# Side-chain replacements in a nanobody against the UPF0235 protein BHK69_03685

The surface covered by the nanobody centred on the alanine-rich C-terminal helix of its target, the UPF0235 protein BHK69_03685 from Alphaproteobacteria, and extended to neighbouring strands and the end of another helix. All structures were computer models, and effects on binding were predicted by assessing their interfaces, without measurement.

Target sequence: MPAWRESPDGLLLSVRLTPRGGRDGLDGVETLADGREVLKVRVRASPSDGEANAALVALLAKLLGLPRSRVTLVAGASARSKTVLLEGDSATLLARLAAFLAAG

Starting binder: QVQLQESGGGLVQAGGSLRLSCAASGTLYRIISMGWYRQAPGKEREFVAAIGSSGRTLYADSVKGRFTISRDNAKNTVYLQMNSLKPEDTAVYYCAVVERPRGSTSLNPYWGQGTQVTVSS

Predicted structure:
């Protein structure tokens, strides 16, 4: 199960969010024990769910060139694993995401 | 403007190999990555592999160990060596070059026209 998958509205991401991570950024893809993949994301924001979640949305919007209104936390607001919808052209969004991960 | 020229696709039997090439030309400010994507009939375009300017590579799980991405920075050319090909690898393969334009925080992908790879059983 990949960390990203298409949907009718854009790209769905499976994310593991780490607050207080030193710098905001993408830390690559981790494969969980059950074979699911998650995109590791690090934010400087505090562990408070509201602050960390807002920082996640802002980071993804900035990196992927989307307005914040097109980045929606659709599941896992209080969980380690989160699901984010990125509205837009899924091929463009995926190419941008892969480029950031390859650039490191 | 960026021009991408892909080559190396074709018909091959399962277990065989192909090497794809994609040369990028034109005015680019800063190339962040070069990569390969594929689209099979009835499916959305999916990620295959990418390589960054530092040489860091990223592969889809479905191709790890079988495909190798590399680049020649002097020629702005990216390669995809595809070994141990399976019928499931049949798709149109697209080259992508992603740049960061001057003065922008957004990355801009450019796409090739695609090259057909067909793997028969």

Residues are numbered sequentially along each chain, without an antibody numbering scheme. Initially, the binder's framework residues Tyr37, Phe47 and Trp111 lay against target Trp4, Ala91, Leu94, Ala95 and Ala98. Among the binding loops, CDR1 met target Ala99, CDR2 covered the end of the helix, and CDR3 ran alongside it, with Leu107 making a backbone hydrogen bond to target Arg96. Each trial altered the incumbent, the best design up to that point, and was compared with it. Replaced residues always belong to the binder.

## Trial 1: Thr105→Leu

The Thr105→Leu replacement was predicted to be roughly neutral for affinity. This CDR3 threonine only grazed target Lys62, and leucine made no consistent contact, so the added hydrophobic surface apparently went unused. The incumbent was retained.

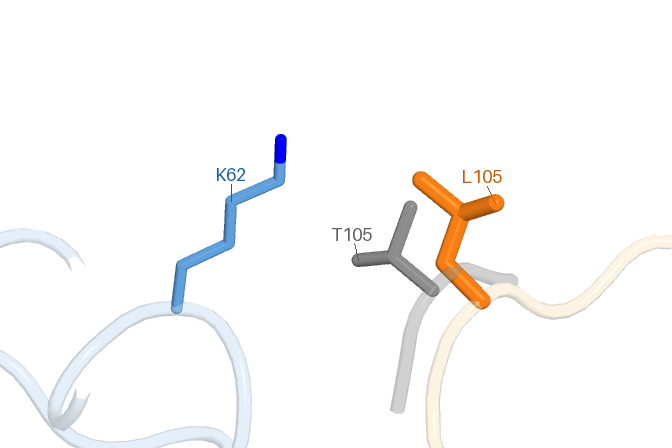
Thr105→Leu near target Lys62, with the old side chain gray, the new one orange and target residues blue. Here and below, any dashes link polar atoms that lie close in one sampled model; only those that persist from model to model count as bonds in the text.

## Trial 2: Gly52→Leu

The binder with Gly52→Leu was expected to bind far less tightly than the incumbent and was discarded. Gly52, in CDR2, brushed target Ala102, whereas the variant could not be reliably placed on the target. Glycine has no side chain, and its closeness to the helix may have left no room for leucine.

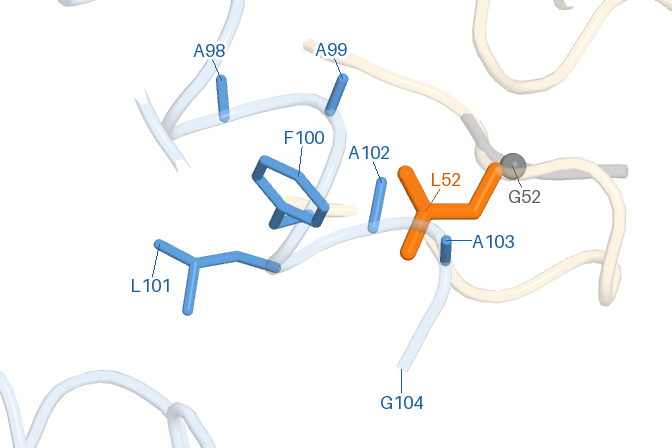
Gly52→Leu overlaid on the incumbent's pose, beside target Ala98 to Gly104.

## Trial 3: Ile32→Leu

In the model, Ile32→Leu reduced binding, and it was not kept. The CDR1 isoleucine rested against target Ala99, but leucine held no stable contact. The two are equally large, which suggested that the position of the branch mattered for reaching the alanine.

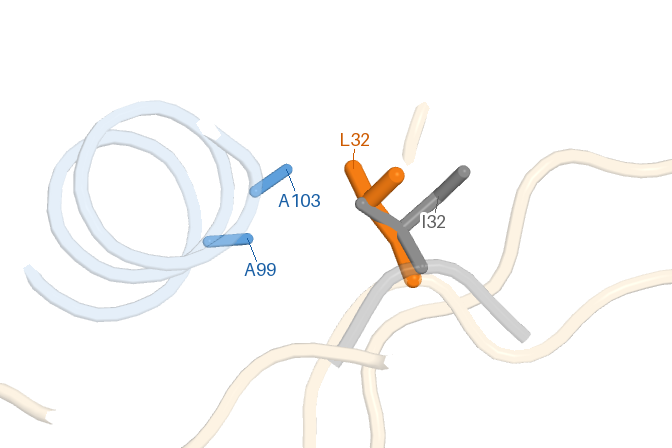
Ile32→Leu with target Ala99 and Ala103.

## Trial 4: Ala50→Thr

The Ala50→Thr replacement left predicted affinity about the same. In CDR2, a marginal contact with target Ala102 gave way to packing against Ala98. The slightly larger side chain seemed to fit without adding any advantage, and alanine stayed.

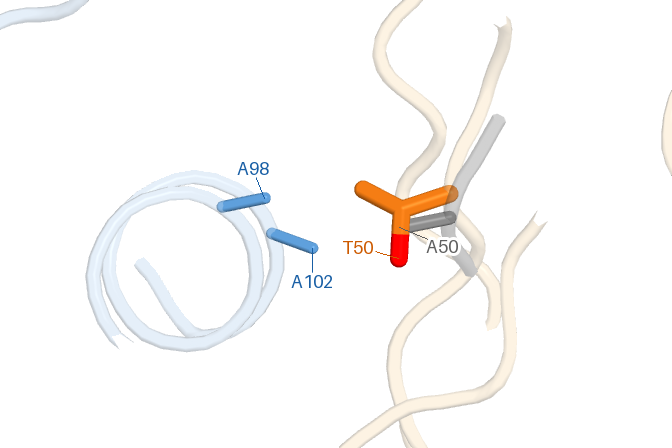
Ala50→Thr with target Ala98 and Ala102.

## Trial 5: Gly52→Arg

With Gly52→Arg, the binder was expected to bind much more weakly and was rejected. Where glycine had skimmed target Ala102, arginine yielded no dependable binding arrangement. Long, charged arginine fared like hydrophobic leucine, pointing to bulk or loss of glycine's backbone freedom as the cause.

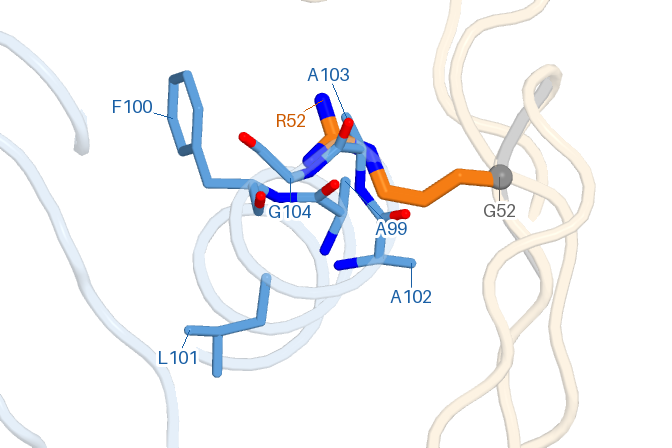
Gly52→Arg overlaid on the incumbent's pose, beside target Ala99 to Gly104.

## Trial 6: Gly52→Asn/Leu58→Phe

Gly52→Asn/Leu58→Phe sharply reduced computed binding, and neither replacement was kept. In the incumbent's CDR2, Gly52 lay near target Ala102 and Leu58 sat against Ala98 and Leu101. The variant's placement was uncertain. Both side chains grew, so either could have crowded the helix.

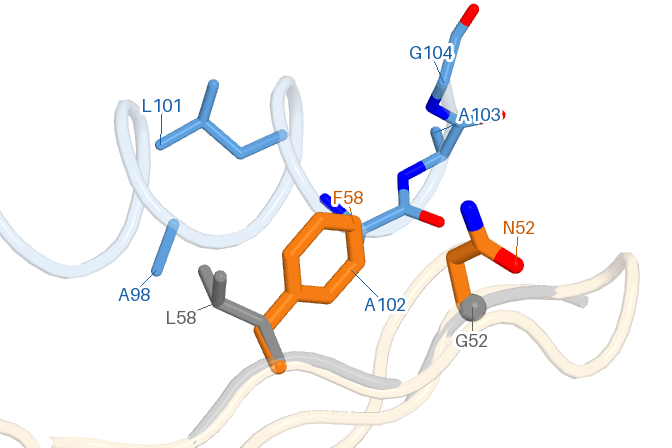
Gly52→Asn/Leu58→Phe overlaid on the incumbent's pose, with target Ala98, Leu101 and Ala102.

## Trial 7: Arg56→Phe

The Arg56→Phe replacement was predicted to lower affinity greatly and was dropped. This CDR2 arginine lay across target Ala102 and Gly104, and no credible complex emerged with phenylalanine. A flexible, charged side chain may have suited the exposed end of the target chain better than a rigid ring.

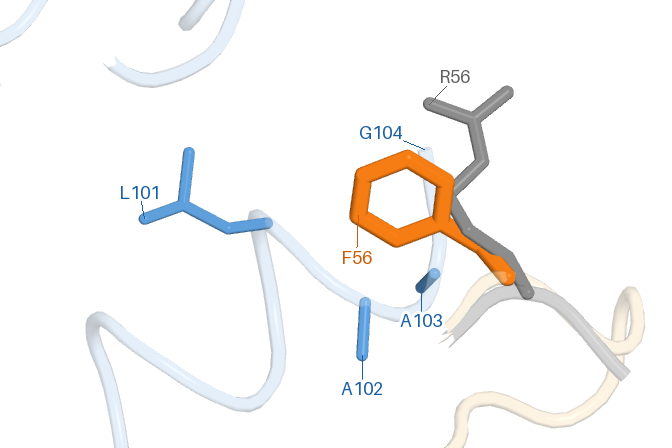
Arg56→Phe overlaid on the incumbent's pose, beside target Leu101 to Gly104.

## Trial 8: Gly52→Glu

The Gly52→Glu binder was expected to bind far less tightly and was set aside. Glycine's light contact with target Ala102 again gave way to an unreliable model. Because negative, positive and nonpolar side chains behaved alike, the constraint was probably geometric.

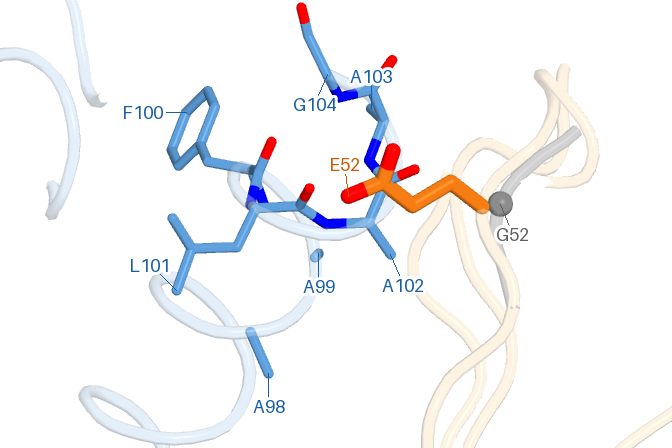
Gly52→Glu overlaid on the incumbent's pose, beside target Ala98 to Gly104.

## Trial 9: Thr105→Tyr

The computed effect of Thr105→Tyr was a large loss of binding, so threonine remained. The incumbent made only glancing contact with target Lys62 here, yet the variant had no well-defined position on the target. Since leucine had been tolerated, the larger, rigid ring may have exceeded the available space.

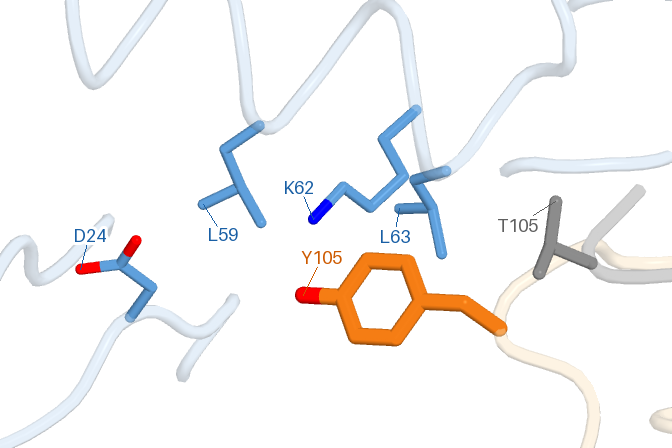
Thr105→Tyr with target Asp24, Leu59, Lys62 and Leu63.

## Trial 10: Val98→Ile

The Val98→Ile replacement greatly reduced predicted affinity and was rejected. Val98, at the base of CDR3, nestled against target Ala95 and Ala99, whereas the isoleucine variant could not be placed with confidence. Small alanines allow a close approach, and one extra carbon may have been enough to prevent it.

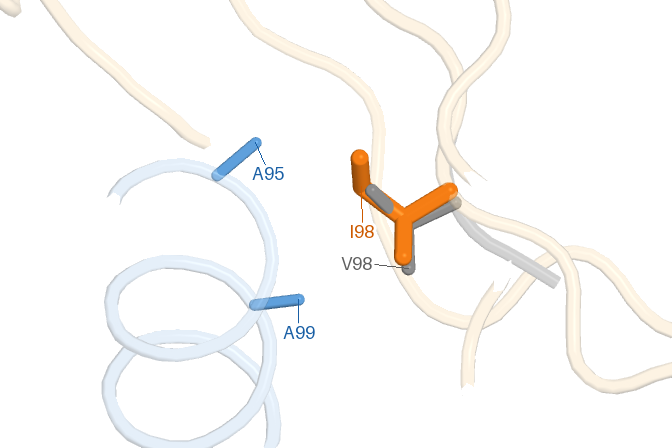
Val98→Ile with target Ala95 and Ala99.

## Trial 11: Ser106→Pro

The binder with Ser106→Pro was expected to bind more tightly and became the incumbent. Serine had scarcely reached target Gly65, in a loop following a helix, while proline settled against it. The ring supplied nonpolar surface and may also have stiffened CDR3 next to the hydrogen-bonding Leu107.

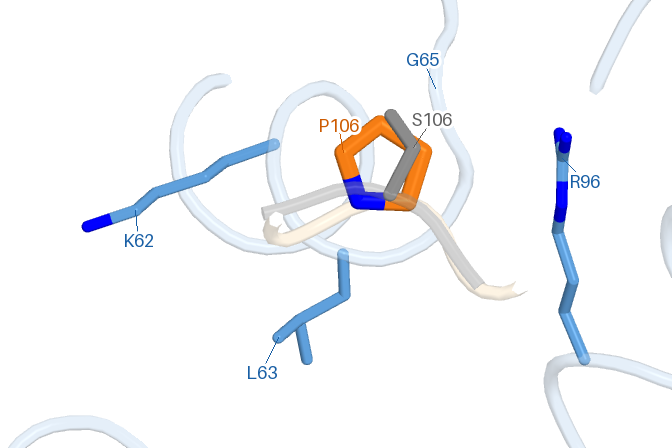
Ser106→Pro with target Lys62, Leu63, Gly65 and Arg96.

## Trial 12: Val98→Thr/Arg100→Thr

In the model, Val98→Thr/Arg100→Thr weakened binding severely and was not adopted. Thr98 preserved valine's contact with target Ala99, while Thr100, also in CDR3, lost arginine's faint contact with target Phe100. These small differences did not explain the loss. A hydroxyl facing a nonpolar surface could have been costly, but neither replacement was tested alone.

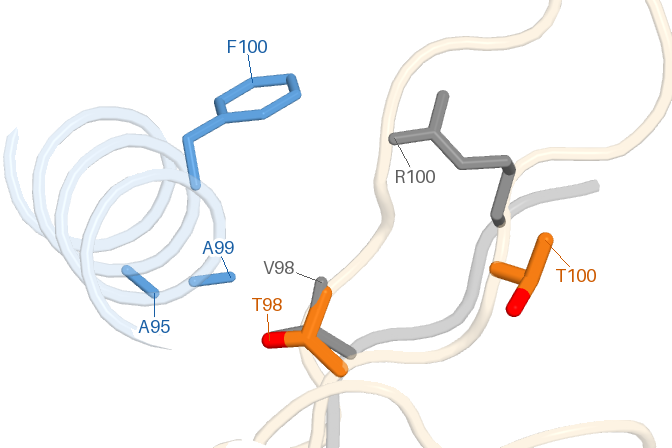
Val98→Thr/Arg100→Thr with target Ala95, Ala99 and Phe100.

## Trial 13: Leu58→Asn

The Leu58→Asn replacement was predicted to reduce affinity greatly and was discarded. Leucine had pressed against target Leu101, whereas asparagine only skimmed Ala98, Leu101 and Ala102. Binder Pro109 also lost its packing against target Ala95. The polar amide was probably a poor partner for this hydrophobic patch.

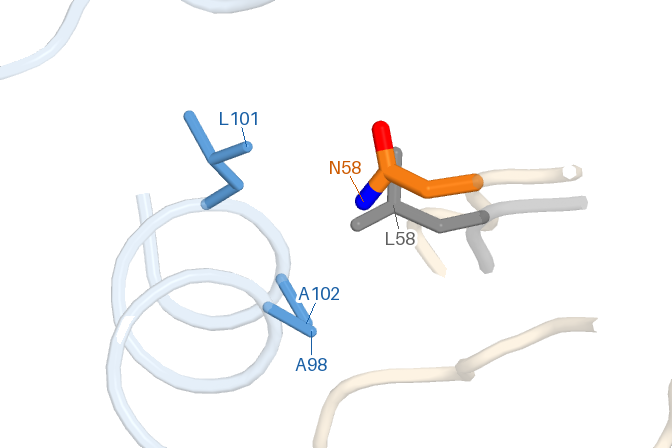
Leu58→Asn with target Ala98, Leu101 and Ala102.

## Trial 14: Gly52→Arg

With Gly52→Arg, now alongside Pro106, the binder was expected to bind much less tightly than the incumbent and was rejected. Glycine still bordered target Ala102, and arginine again left the complex poorly defined. The change in CDR3 had apparently not relieved the constraint on CDR2.

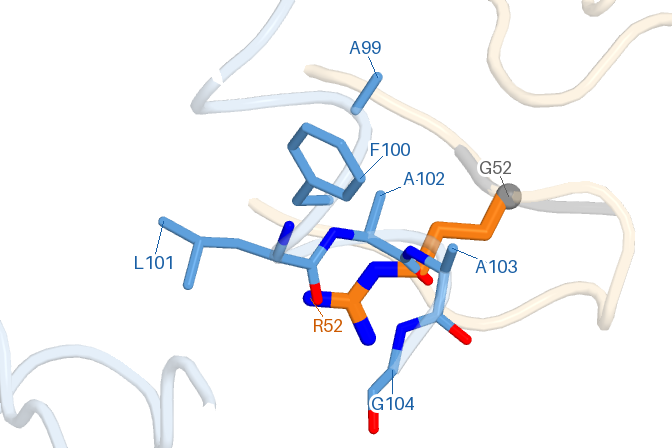
Gly52→Arg overlaid on the incumbent's pose, beside target Ala99 to Gly104.

## Trial 15: Thr105→Leu/Pro109→Val

Thr105→Leu/Pro109→Val strengthened computed binding, and both CDR3 replacements joined Pro106 in the new incumbent. Thr105 had by now been resting against target Lys62; leucine kept that contact and also reached target Phe100, a suitable hydrophobic partner. Val109 covered target Thr92 and Ala95, as proline had. Leucine alone had been neutral before Pro106 was present, so the gain could have come from its new context, from valine, or from both.

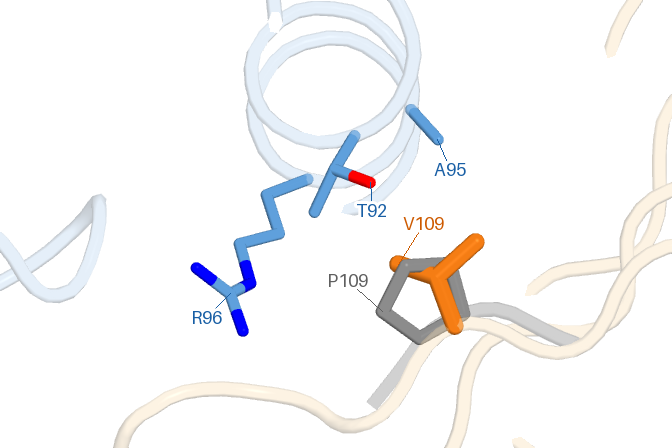
Pro109→Val with target Thr92, Ala95 and Arg96.

## Trial 16: Leu58→Asp/Pro106→Leu

The Leu58→Asp/Pro106→Leu replacements lowered predicted affinity sharply and were dropped. The binder adopted a different pose. Position 58 left target Ala98 and Leu101 for Thr92 and a salt bridge with Arg96, while position 106 left target Gly65 and Arg96 for Pro2. The salt bridge apparently did not compensate for the lost nonpolar contacts, although the two replacements could not be separated.

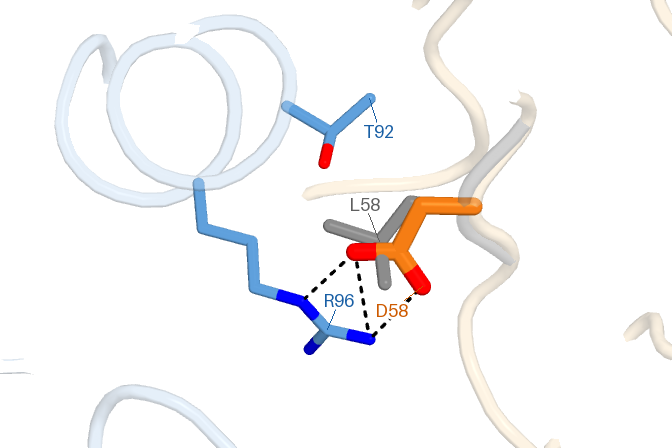
Leu58→Asp with target Thr92 and Arg96, the earlier binder overlaid on the new pose.

## Trial 17: Ser54→Gly

The binder with Ser54→Gly was expected to bind more tightly and became the incumbent. The CDR2 serine had brushed target Ala102 and Ala103, glycine made no lasting contact, and binder Val109 lost its contact with target Thr92. Contacts therefore did not account for the gain. Glycine may have eased the loop's turn or relieved crowding at the helix end.

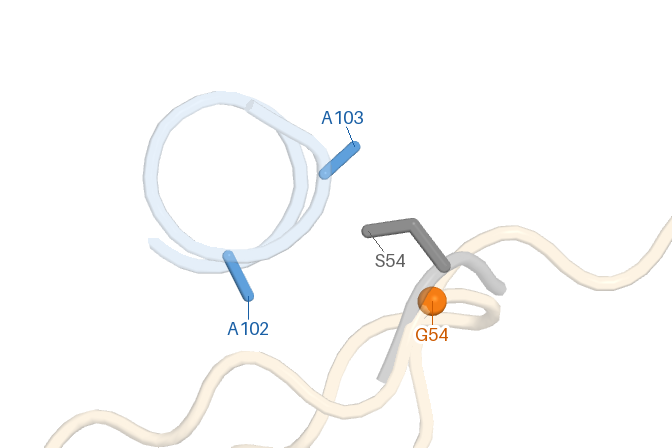
Ser54→Gly with target Ala102 and Ala103.

## Trial 18: Arg56→Val/Leu58→Met

Arg56→Val/Leu58→Met caused a large fall in modelled binding and was not kept. Arg56 had covered target Ala102, and Leu58 had covered Ala98, Leu101 and Ala102. The variant gave no trustworthy complex. Valine lacked arginine's reach and charge, and methionine lacked leucine's branch, so either could have been responsible.

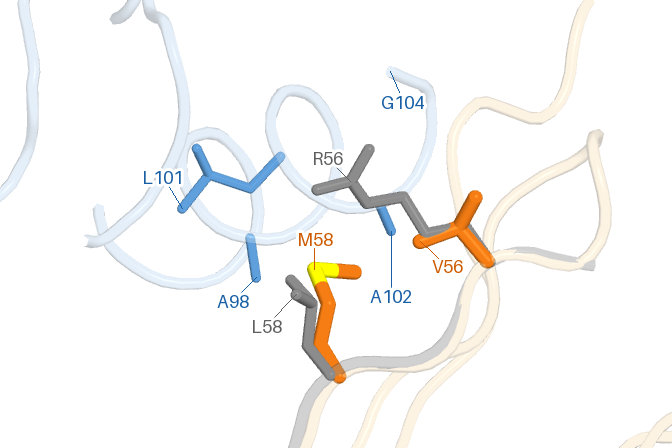
Arg56→Val/Leu58→Met overlaid on the incumbent's pose, with target Ala98, Leu101, Ala102 and Gly104.

## Trial 19: Ser33→Met

The Ser33→Met replacement was predicted to reduce affinity greatly and was rejected. In CDR1, methionine kept serine's contact with target Ala99 and added Ala95. However, binder Phe47 lost its packing against target Ala98, and binder Trp111 its packing against Ala95. The longer side chain may have propped the framework away from the helix.

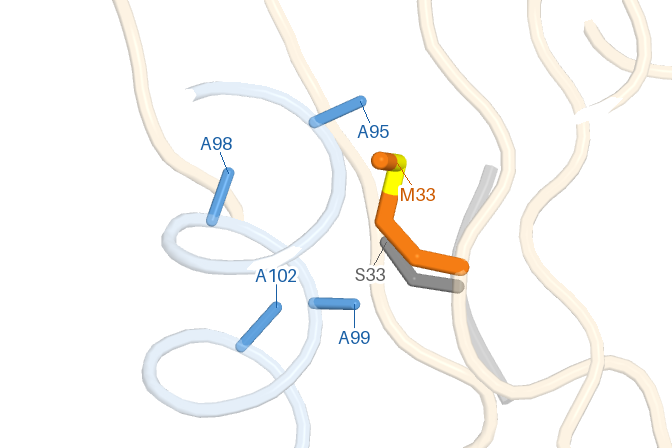
Ser33→Met with target Ala95, Ala98, Ala99 and Ala102.

## The resulting design and the target's preferences

The best design carried Ser54→Gly/Thr105→Leu/Ser106→Pro/Pro109→Val. It was predicted to bind far better than the starting nanobody, and its interface was modelled with confidence.

Final binder: QVQLQESGGGLVQAGGSLRLSCAASGTLYRIISMGWYRQAPGKEREFVAAIGSGGRTLYADSVKGRFTISRDNAKNTVYLQMNSLKPEDTAVYYCAVVERPRGSLPLNVYWGQGTQVTVSS

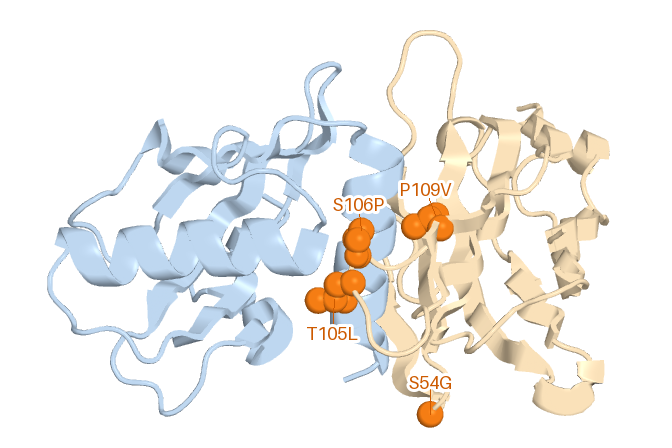
The final complex, with the target pale blue, the binder pale orange and side chains that differ from the start as orange spheres.

The predictions favored a close, largely nonpolar fit to the target's C-terminal helix. Binder Tyr37, Phe47 and Trp111 provided an aromatic platform for target Ala91, Leu94, Ala95 and Ala98, although they were never varied. Around target Ala95 and Ala99, exact shape appeared to matter, with isoleucine preferred at binder position 32, small serine at 33 and valine at 98.

At the helix end, the models favored glycine at binder positions 52 and 54, long and flexible arginine at 56, and hydrophobic leucine at 58 against target Ala98, Leu101 and Ala102. Position 50 accepted alanine or threonine. In CDR3, they favored proline at 106 against target Gly65 and Arg96, beside the backbone hydrogen bond from Leu107. They also favored the pairing of Leu105, against target Lys62, Leu63 and Phe100, with Val109, against target Ala95.

The predictions argued against any side chain at binder position 52, added bulk at 33 or 98, an aromatic ring at 56 or 105, and a polar residue at 58.